# Designing an antibody against a Rhizobium BON domain-containing protein

The target is a BON domain-containing protein from Rhizobium, possibly a single domain of it: MSFEPESLSYDQLASVQAAVSAEPDLESSSISVSMIGRSLLLEGYVAGYGDREKATAIAALIAGPENVHDRMQDREEING

The starting antibody Fv, numbered sequentially along each chain: VH: QVQLQESGPGLVKPSETLSLTCAVSGHSISGGYLWGWIRQPPGRGLEWIGSIFNSEFTRTNPSLKSRATISVDTSKNQFSLKLNSVTAADTAVYYCARTDIFHRYIDYWGQGTLVTVSS VL: DIQLTQSPSFLSASVGDRVTIICRASQGVYNYFAWYQQKPGKAPKLLIYAVSKLQSGVPSRFSGSGSGTEFTLTISSLQPEDFATYYCQQAYSSPGTFGQGTKVEIK

Backbone model:
């Protein structure tokens, strides 16, 4: 009897990529989405907490909050 | 400013399909929110039916055993519910709703429309 | 499915009373948690989102708190217009679910 893992489908990954790319007010050109095991991995760069939160919220909406890993880095801070 | 208004038949015969449309004004349905349906049997609590994001990602309550379909017509700024094979247990007030994506709360509800399933 | 159980299911209180409604979830829901008020014949209305954040236009006598599996809605001084049924909601896990409701009547 095979044990099928509960994991994201490739269609869900594509949906997250499309939704992140299409979201107004989110700069996503430096964000990549991939699958690692049963989870989505967000990598790349964000300008600030607004973009990180928005990208993460979209991914969590489609894949579930427990299945999203945020490995994005902030762009270099500009100290005043 | 944002308003949601349900429309559709108030009486549906058993085994037929319940069809409702939600017209949205004051905001485009094309971005940023979940659009969905909730129902409330008379004198009872609230049950989430399903929602759709960006016309592409749909979820429905497994308790409805795939009887529910949600669709979007972006040119009319409307979204719709079809619930097939209805029984008396599907008699309820049906609400359309807008849900925030960040914390997933419903910030706008339609006024509700009663659908009675009866012979 | 995450089940939400409200306590009490029904209460009767006087104008000016402090009212507390508790909602318990069968598992943790983080801050994907909200409270709604529903008056007879009307749609529900959002009161509190993200556990403790007050929706615009909602009187400050309403407040929310909690974490993990237990959440509380408090009305600091009950007013005549507050008679209604109150529902909690989680949207952490699909399907999103609601508590069974708490009916508040004013004496």
């Amino acid at each position: 009897m095979s044990f099928e893992p509960e994991s994201l489908s490739y269609d869900q990954l594509a949906s997250v990529q499309a939704a992140v790319s299409a979201e107004p007010d989110l700069e996503s050109s430096s964000i990549s989405v991939s699958m690692i095991g049963r989870s989505l991995l967000l990598e790349g760069y964000v300008a600030g907490y607004g973009d990180r939160e928005k990208a993460t919220a979209i991914a969590a909406l489609i894949a579930g909050p427990e299945n999203v890993h945020d490995r994005m880095q902030d762009r270099e801070e500009i100290n005043g | 400013q944002v308003q949601l208004q349900e429309s559709g038949p108030g009486l549906v015969k058993p085994s037929e399909t319940l069809s409702l449309t939600c017209a949205v004004s004051g905001h485009s349905i094309s971005g940023g929110y979940l659009w969905g349906w909730i129902r409330q049997p008379p004198g009872r609590g609230l049950e989430w039916i399903g929602s759709i994001f960006n016309s592409e990602f749909t979820r429905t309550n497994p308790s409805l055993k795939s009887r529910a379909t949600i669709s979007v017509d972006t040119s009319k700024n409307q979204f719709s519910l079809k619930l097939n094979s209805v029984t008396a247990a599907d008699t309820a007030v049906y609400y359309c709703a807008r849900t925030d994506i960040f914390h997933r709360y419903i910030d706008y509800w339609g006024q509700g429309t009663l659908v009675t399933v009866s012979s | 499915d995450i089940q939400l159980t409200q306590s009490p299911s029904f209460l009767s209180a006087s104008v000016g009373d402090r009212v507390t409604i508790i909602c318990r979830a069968s598992q943790g829901v983080y801050n994907y948690f909200a409270w709604y008020q529903q008056k007879p014949g009307k749609a529900p209305k959002l009161l509190i989102y993200a556990v403790s954040k007050l929706q615009s236009g909602v009187p400050s006598r309403f407040s929310g708190s909690g974490s993990g599996t237990e959440f509380t809605l408090t009305i600091s001084s009950l007013q005549p217009e507050d008679f209604a049924t109150y529902y909690c909601q989680q949207a952490y896990s699909s399907p999103g679910t609601f508590g069974q409701g708490t009916k508040v009547e004013i004496k």

Every structure and binding outcome here is computed, not measured.

## Variant 1

Q: Is heavy N54Q predicted to strengthen or weaken binding?

A: Predicted to strengthen it greatly, and this variant becomes the parent. In CDR-H2, Asn54 only grazes target Ala19. Gln54 packs against Ala19 and hydrogen-bonds to its backbone and to target Glu23, probably because the extra methylene brings the amide within reach.

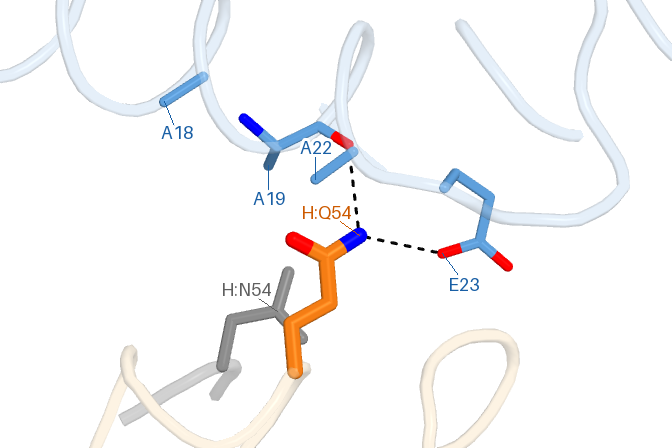
Heavy N54Q near Ala19 and Glu23, with the old side chain gray, the new one orange and target residues blue. The close-ups each come from a single predicted structure, whose polar contacts are dashed; the discussion ignores those that don't recur across predictions.

## Variant 2

Q: Are heavy G32R and F57S with light Y32L a predicted upgrade over the parent?

A: No, a large downgrade, so the parent stays. In the parent, heavy Gly32's backbone bonds to target Glu23, heavy Phe57 covers target Ser15 and Ala19, and light Tyr32 rests on target Pro65. The variant cannot be placed reliably; losing aromatic packing may contribute.

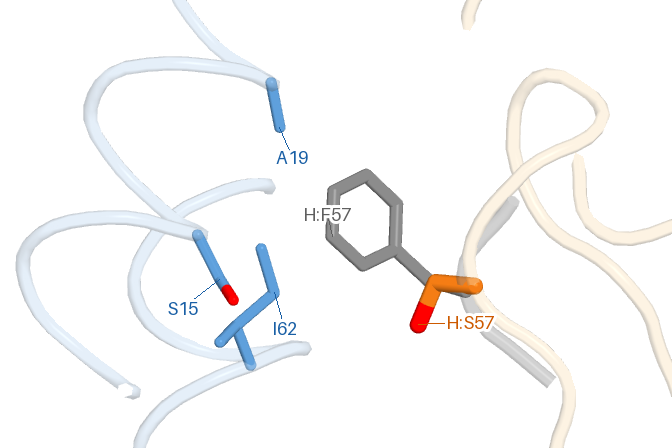
Heavy F57S near target Ser15, Ala19 and Ile62, overlaid on the parent's pose.

## Variant 3

Q: With heavy F57I, F102Y and R104L, is the antibody expected to lose grip?

A: No, its predicted grip tightens, and all three replacements carry forward. Ile57 keeps Phe57's contacts and adds target Val16, Leu61 and Ile62, suggesting that a branched side chain suits this nonpolar patch. In CDR-H3, Tyr102 retains packing on target Glu53, Lys54 and Ala57, while Leu104 gives up Arg104's bond to the target Ala60 backbone and just brushes Leu61. Elsewhere, heavy Glu56 gains target Ser15 and Ala18, and heavy Gln54 loses Ala19. No single replacement can be credited.

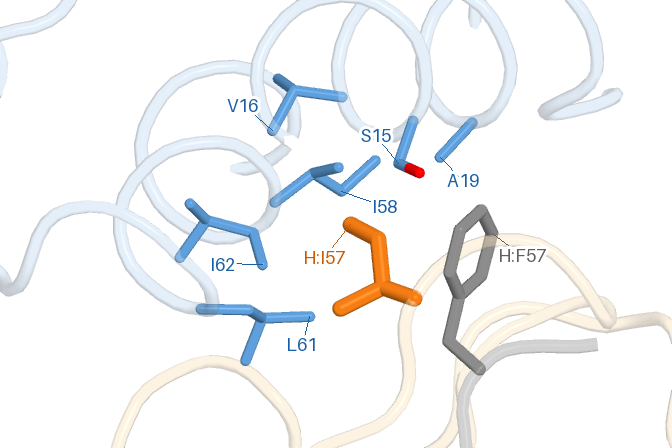
Heavy F57I among target Ser15, Val16, Ala19, Leu61 and Ile62.

## Variant 4

Q: What happens to predicted binding with heavy I101E and Y102F plus light Y32S?

A: It gets much weaker, with no trustworthy pose, and the parent is kept. Heavy Ile101 packs on target Ala57, a nonpolar contact that a charged glutamate may suit poorly. Heavy position 102 also loses its hydroxyl, and light position 32 its ring against target Pro65.

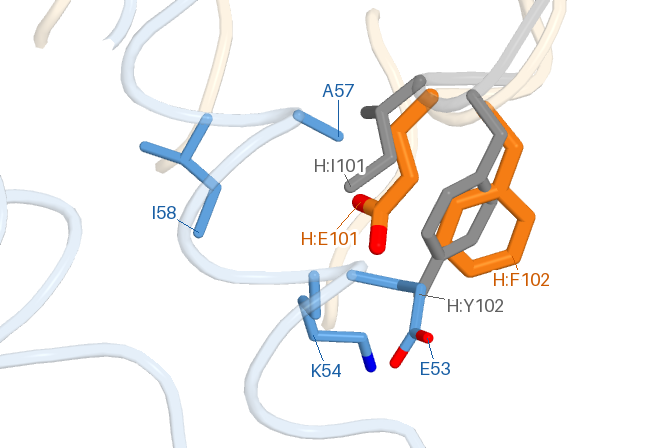
Heavy Y102F and I101E near target Glu53, Lys54, Ala57 and Ile58, overlaid on the parent's pose.

## Variant 5

Q: Are heavy F53L and Y102F with light Y32F a predicted improvement or regression?

A: A severe regression, so they are dropped. Heavy Phe53 spans target Ala19, Ile58 and Leu61, which leucine may cover less well. The other replacements only remove hydroxyls, but with the pose uncertain, the cause stays open.

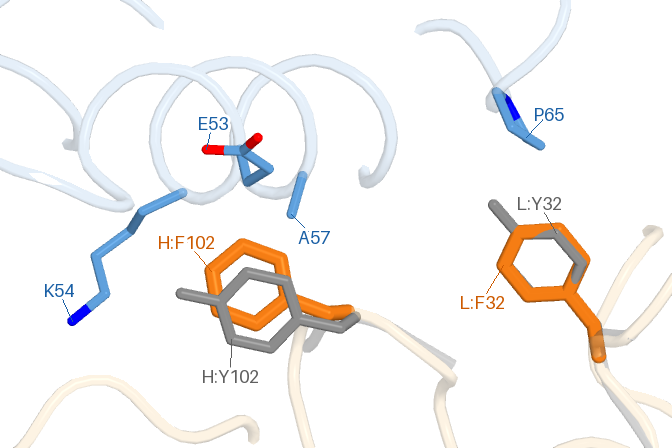
Heavy Y102F and light Y32F near target Glu53, Lys54, Ala57 and Pro65, overlaid on the parent's pose.

## Variant 6

Q: Are heavy G32R and R59L with light Y32W predicted to strengthen or weaken binding?

A: To weaken it sharply; the parent stands. Heavy Gly32 lies just against target Glu23, heavy Arg59 packs on target Leu61 and bonds to its backbone, and light Tyr32 meets target Pro65. Arginine or tryptophan might crowd these sites, though no dependable pose shows this.

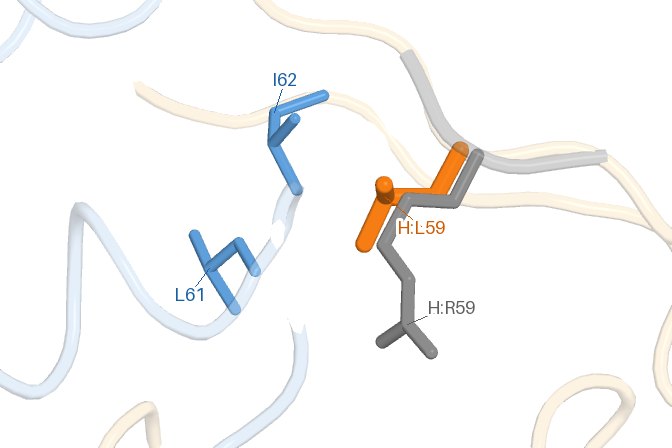
Heavy R59L near target Leu61 and Ile62, overlaid on the parent's pose.

## Variant 7

Q: Are heavy E56S with light Y32V and Y92S a predicted upgrade?

A: No, a downgrade, and they are discarded. Heavy Glu56 contacts target Ser15, Ala18 and Ala19, both light tyrosines pack on target Pro65, and Tyr92 bonds to target Glu66. None of the smaller side chains keeps a lasting contact, and heavy Gln54's return to Ala19 evidently does not compensate.

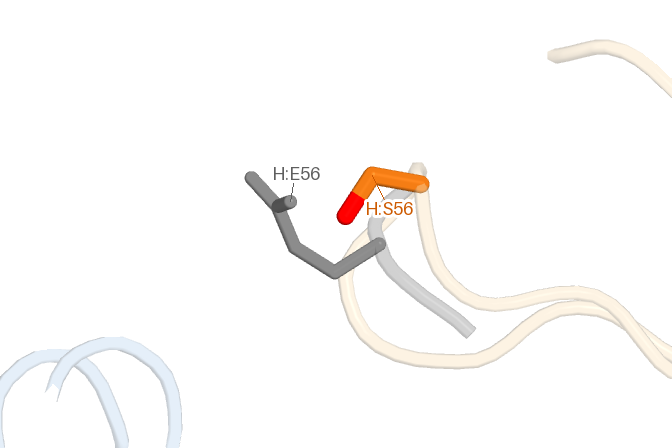
Heavy E56S, with the parent overlaid on the variant's pose and no target residue close enough to draw.

## Variant 8

Q: Is heavy L34V expected to loosen the grip?

A: No, the predicted grip stays about the same, and the parent is retained. In CDR-H1, valine packs on target Leu61 as leucine does, while heavy Ile101 gains target Ile58 and Leu61. Leucine's full length appears unnecessary.

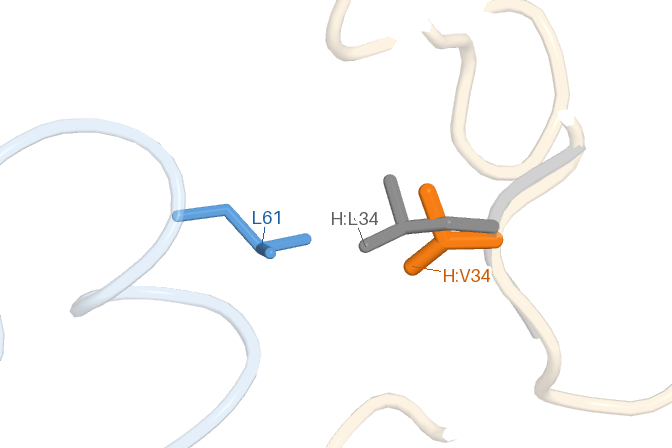
Heavy L34V beside target Leu61.

## Variant 9

Q: What happens to predicted binding with heavy G32R and F53L plus light Y92L?

A: It falls steeply, leaving the parent in place. No convincing complex emerges. The replacements add bulk near target Glu23 and remove the rings on target Leu61 and Pro65, any of which could matter.

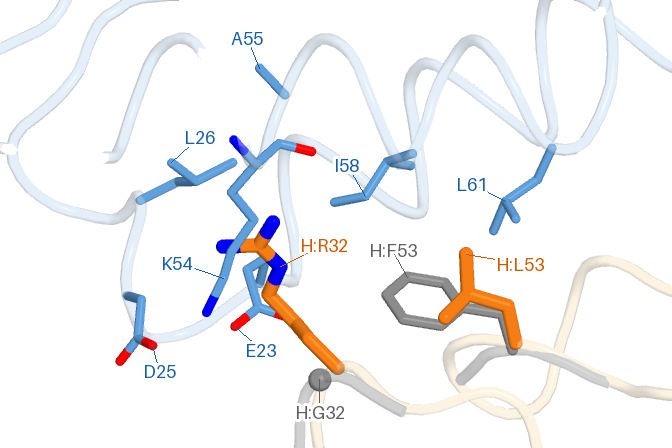
Heavy F53L and G32R near target Glu23, Lys54, Ile58 and Leu61, overlaid on the parent's pose.

## Variant 10

Q: Are heavy F53Y, I57L and Y102R a predicted improvement or regression?

A: A large regression, so none is kept. Tyr53 and Leu57 preserve their predecessors' packing, and Tyr53 adds a bond to target Glu23. Arg102 keeps target Glu53 but loses Lys54 and Ala57, suggesting that a ring fits better here than a flexible, charged chain. Heavy Glu56 also loses target Ser15 and Ala18.

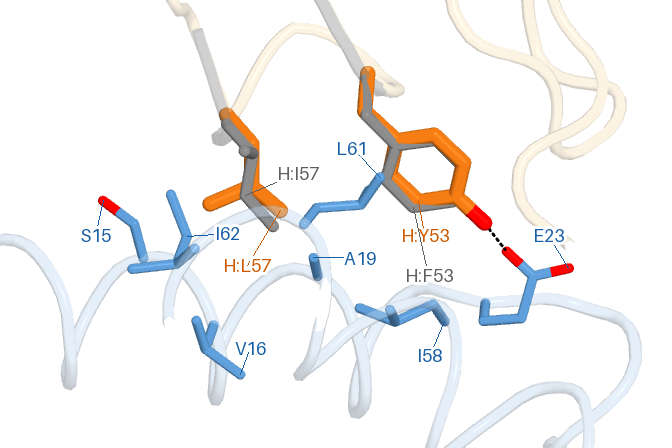
Heavy I57L and F53Y near target Ser15, Ala19, Glu23, Leu61 and Ile62.

## Variant 11

Q: Are heavy L34A and R59I with light Y30S predicted to strengthen or weaken binding?

A: To strengthen it, making this the new parent. Heavy Ala34 and Ile59 both still pack on target Leu61, although Arg59's backbone bond is gone. Light position 30 makes no lasting contact before or after. Heavy Gln54 regains target Ala19 and heavy Leu104 settles on Leu61, while heavy Glu56 lets go. Better nonpolar fit around Leu61 may explain the combined gain.

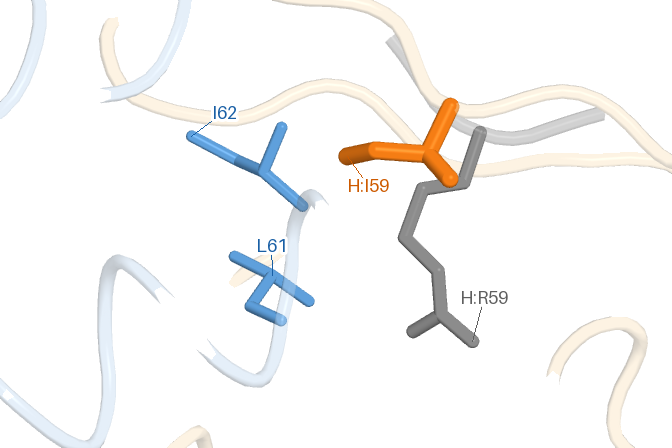
Heavy R59I beside target Leu61 and Ile62.

## Variant 12

Q: Are heavy I57V and Y102F with light Y92F a predicted upgrade?

A: No, a sideways move; the parent stays. Heavy Val57 keeps target Ile62 but loses Ser15 and Ala19. Both phenylalanines reproduce the tyrosines' contacts, including the backbone-to-backbone bond between light position 92 and target Glu66, so these hydroxyls seem dispensable.

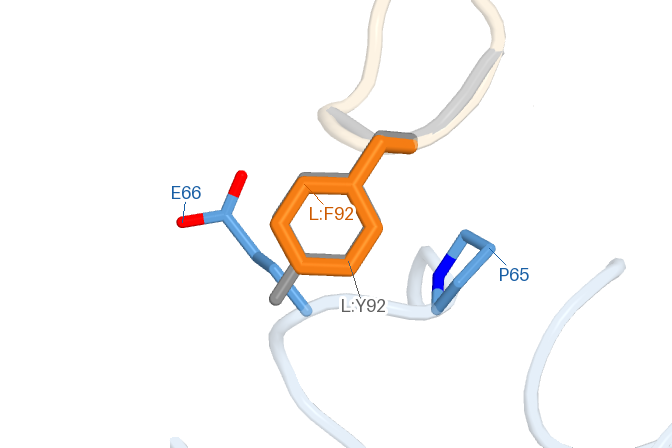
Light Y92F beside target Pro65 and Glu66.

## Variant 13

Q: Is heavy S30T expected to loosen the grip?

A: No, the predicted grip is essentially unchanged, as is the parent. Neither side chain at this CDR-H1 position consistently reaches the target, so the added methyl probably has nothing to pack against.

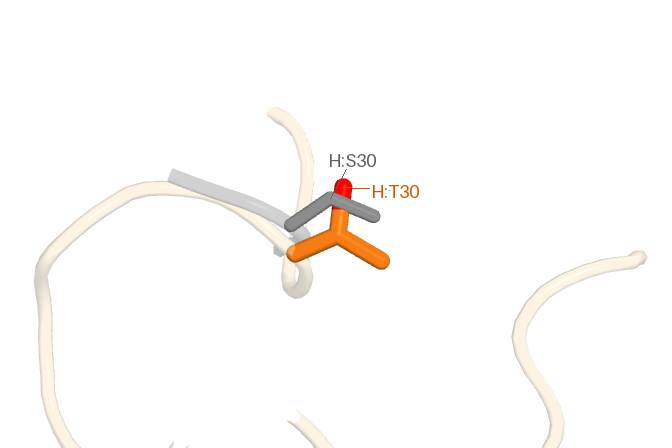
Heavy S30T, with no target residue close enough to draw.

## Variant 14

Q: What happens to predicted binding with heavy A34G plus light Y92F and S93T?

A: It gets far weaker, with no reliable placement, and the parent remains. Y92F is tolerated in variant 12, so suspicion falls on the others. Glycine removes heavy Ala34's methyl from target Leu61, and threonine may disturb light Ser93's bond to target Glu66.

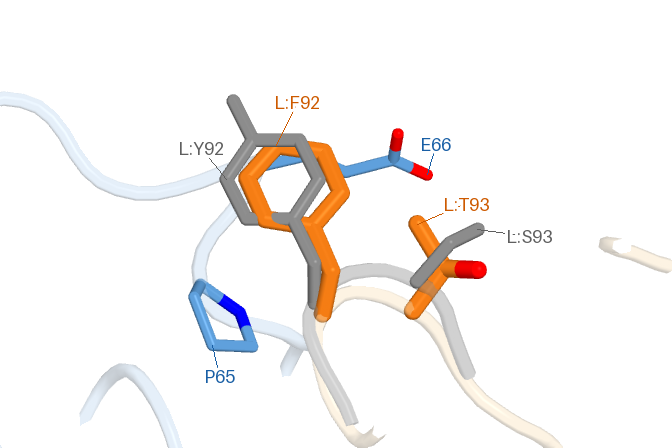
Light Y92F and S93T near target Pro65 and Glu66, overlaid on the parent's pose.

## Variant 15

Q: Is light Y32N a predicted improvement or regression?

A: A major regression, and it is discarded. This CDR-L1 replacement alone leaves the pose uncertain. Tyr32 packs on target Pro65, and a small polar amide probably cannot stand in for an aromatic face against proline's ring.

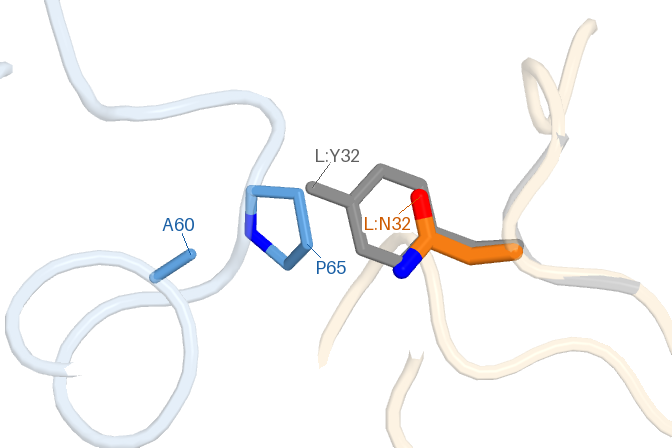
Light Y32N near target Ala60 and Pro65, overlaid on the parent's pose.

## Variant 16

Q: Are heavy I101V and L104F with light S93A predicted to strengthen or weaken binding?

A: To weaken it greatly, so the parent stays. Heavy Phe104 adds target Ala60 to its Leu61 and Pro65 contacts, but heavy Val101 only skims target Ala57, where isoleucine packs. Light Ala93 cannot make serine's bond to target Glu66, and light Gln27 and Tyr92 lose theirs too. That network's loss is a plausible cause.

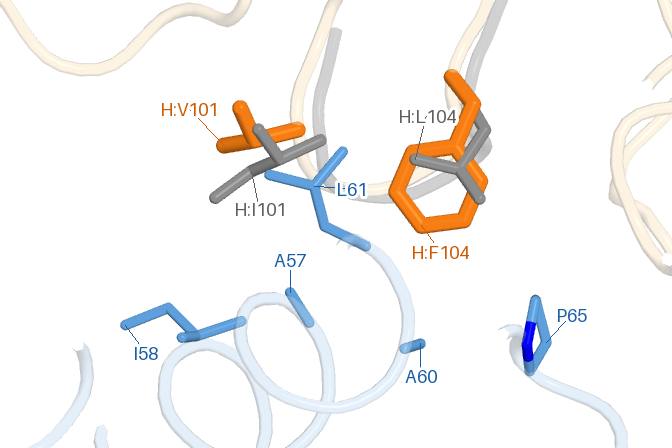
Heavy L104F and I101V near target Ala57, Ala60, Leu61 and Pro65.

## Variant 17

Q: Is heavy F53Y a predicted upgrade?

A: No, it performs on par and is not adopted. Tyr53 keeps the packing on target Ala19, Ile58 and Leu61 and adds a bond to Glu23, which may merely offset the cost of taking the hydroxyl out of water. This suggests variant 10's decline comes from its other replacements.

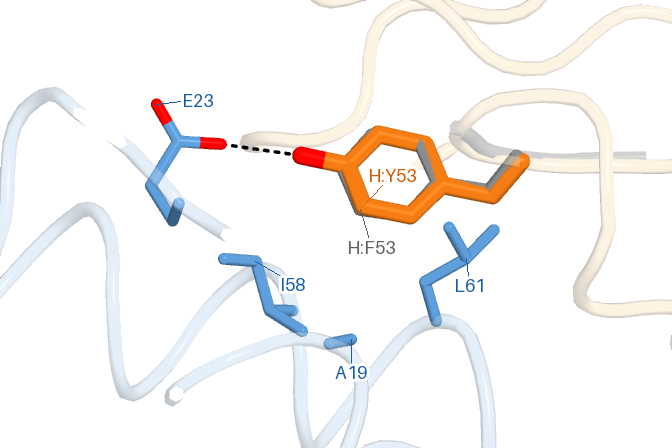
Heavy F53Y among target Ala19, Glu23, Ile58 and Leu61.

## What this target wants

Variant 11 is the best design, predicted to bind far better than the start. It carries heavy L34A, N54Q, F57I, R59I, F102Y and R104L, and light Y30S.

Its sequence: VH: QVQLQESGPGLVKPSETLSLTCAVSGHSISGGYAWGWIRQPPGRGLEWIGSIFQSEITITNPSLKSRATISVDTSKNQFSLKLNSVTAADTAVYYCARTDIYHLYIDYWGQGTLVTVSS VL: DIQLTQSPSFLSASVGDRVTIICRASQGVSNYFAWYQQKPGKAPKLLIYAVSKLQSGVPSRFSGSGSGTEFTLTISSLQPEDFATYYCQQAYSSPGTFGQGTKVEIK

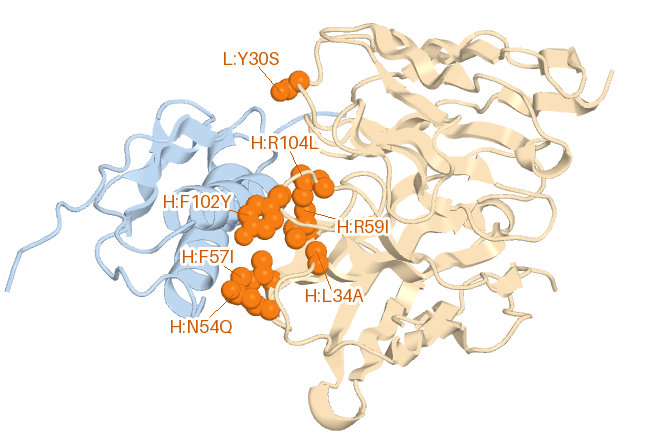
The final complex, with the target pale blue, the binder pale orange and side chains that differ from the start as orange spheres.

The predictions favor nonpolar packing around the target's helical Leu61: a small side chain at heavy 34, an aromatic ring at heavy 53, and aliphatic residues at heavy 59 and 104. Heavy Ile57 covers target Ser15, Ala19 and Ile62, while heavy Ile101 and a ring at heavy 102 meet target Ala57. Heavy Gln54, the only replacement shown to help on its own, bonds to target Ala19 and Glu23.

At the target's Pro65 and Glu66 loop, the predictions favor light Tyr32, an aromatic at light 92, and hydrogen bonds from light Gln27 and Ser93.

The clearest thing to avoid is asparagine at light 32, and every variant that replaces this tyrosine fares worse. Heavy Arg32, Gly34, Leu53, Glu101 and Arg102, and changes to light Ser93, are also suspect, though each appears only alongside other replacements.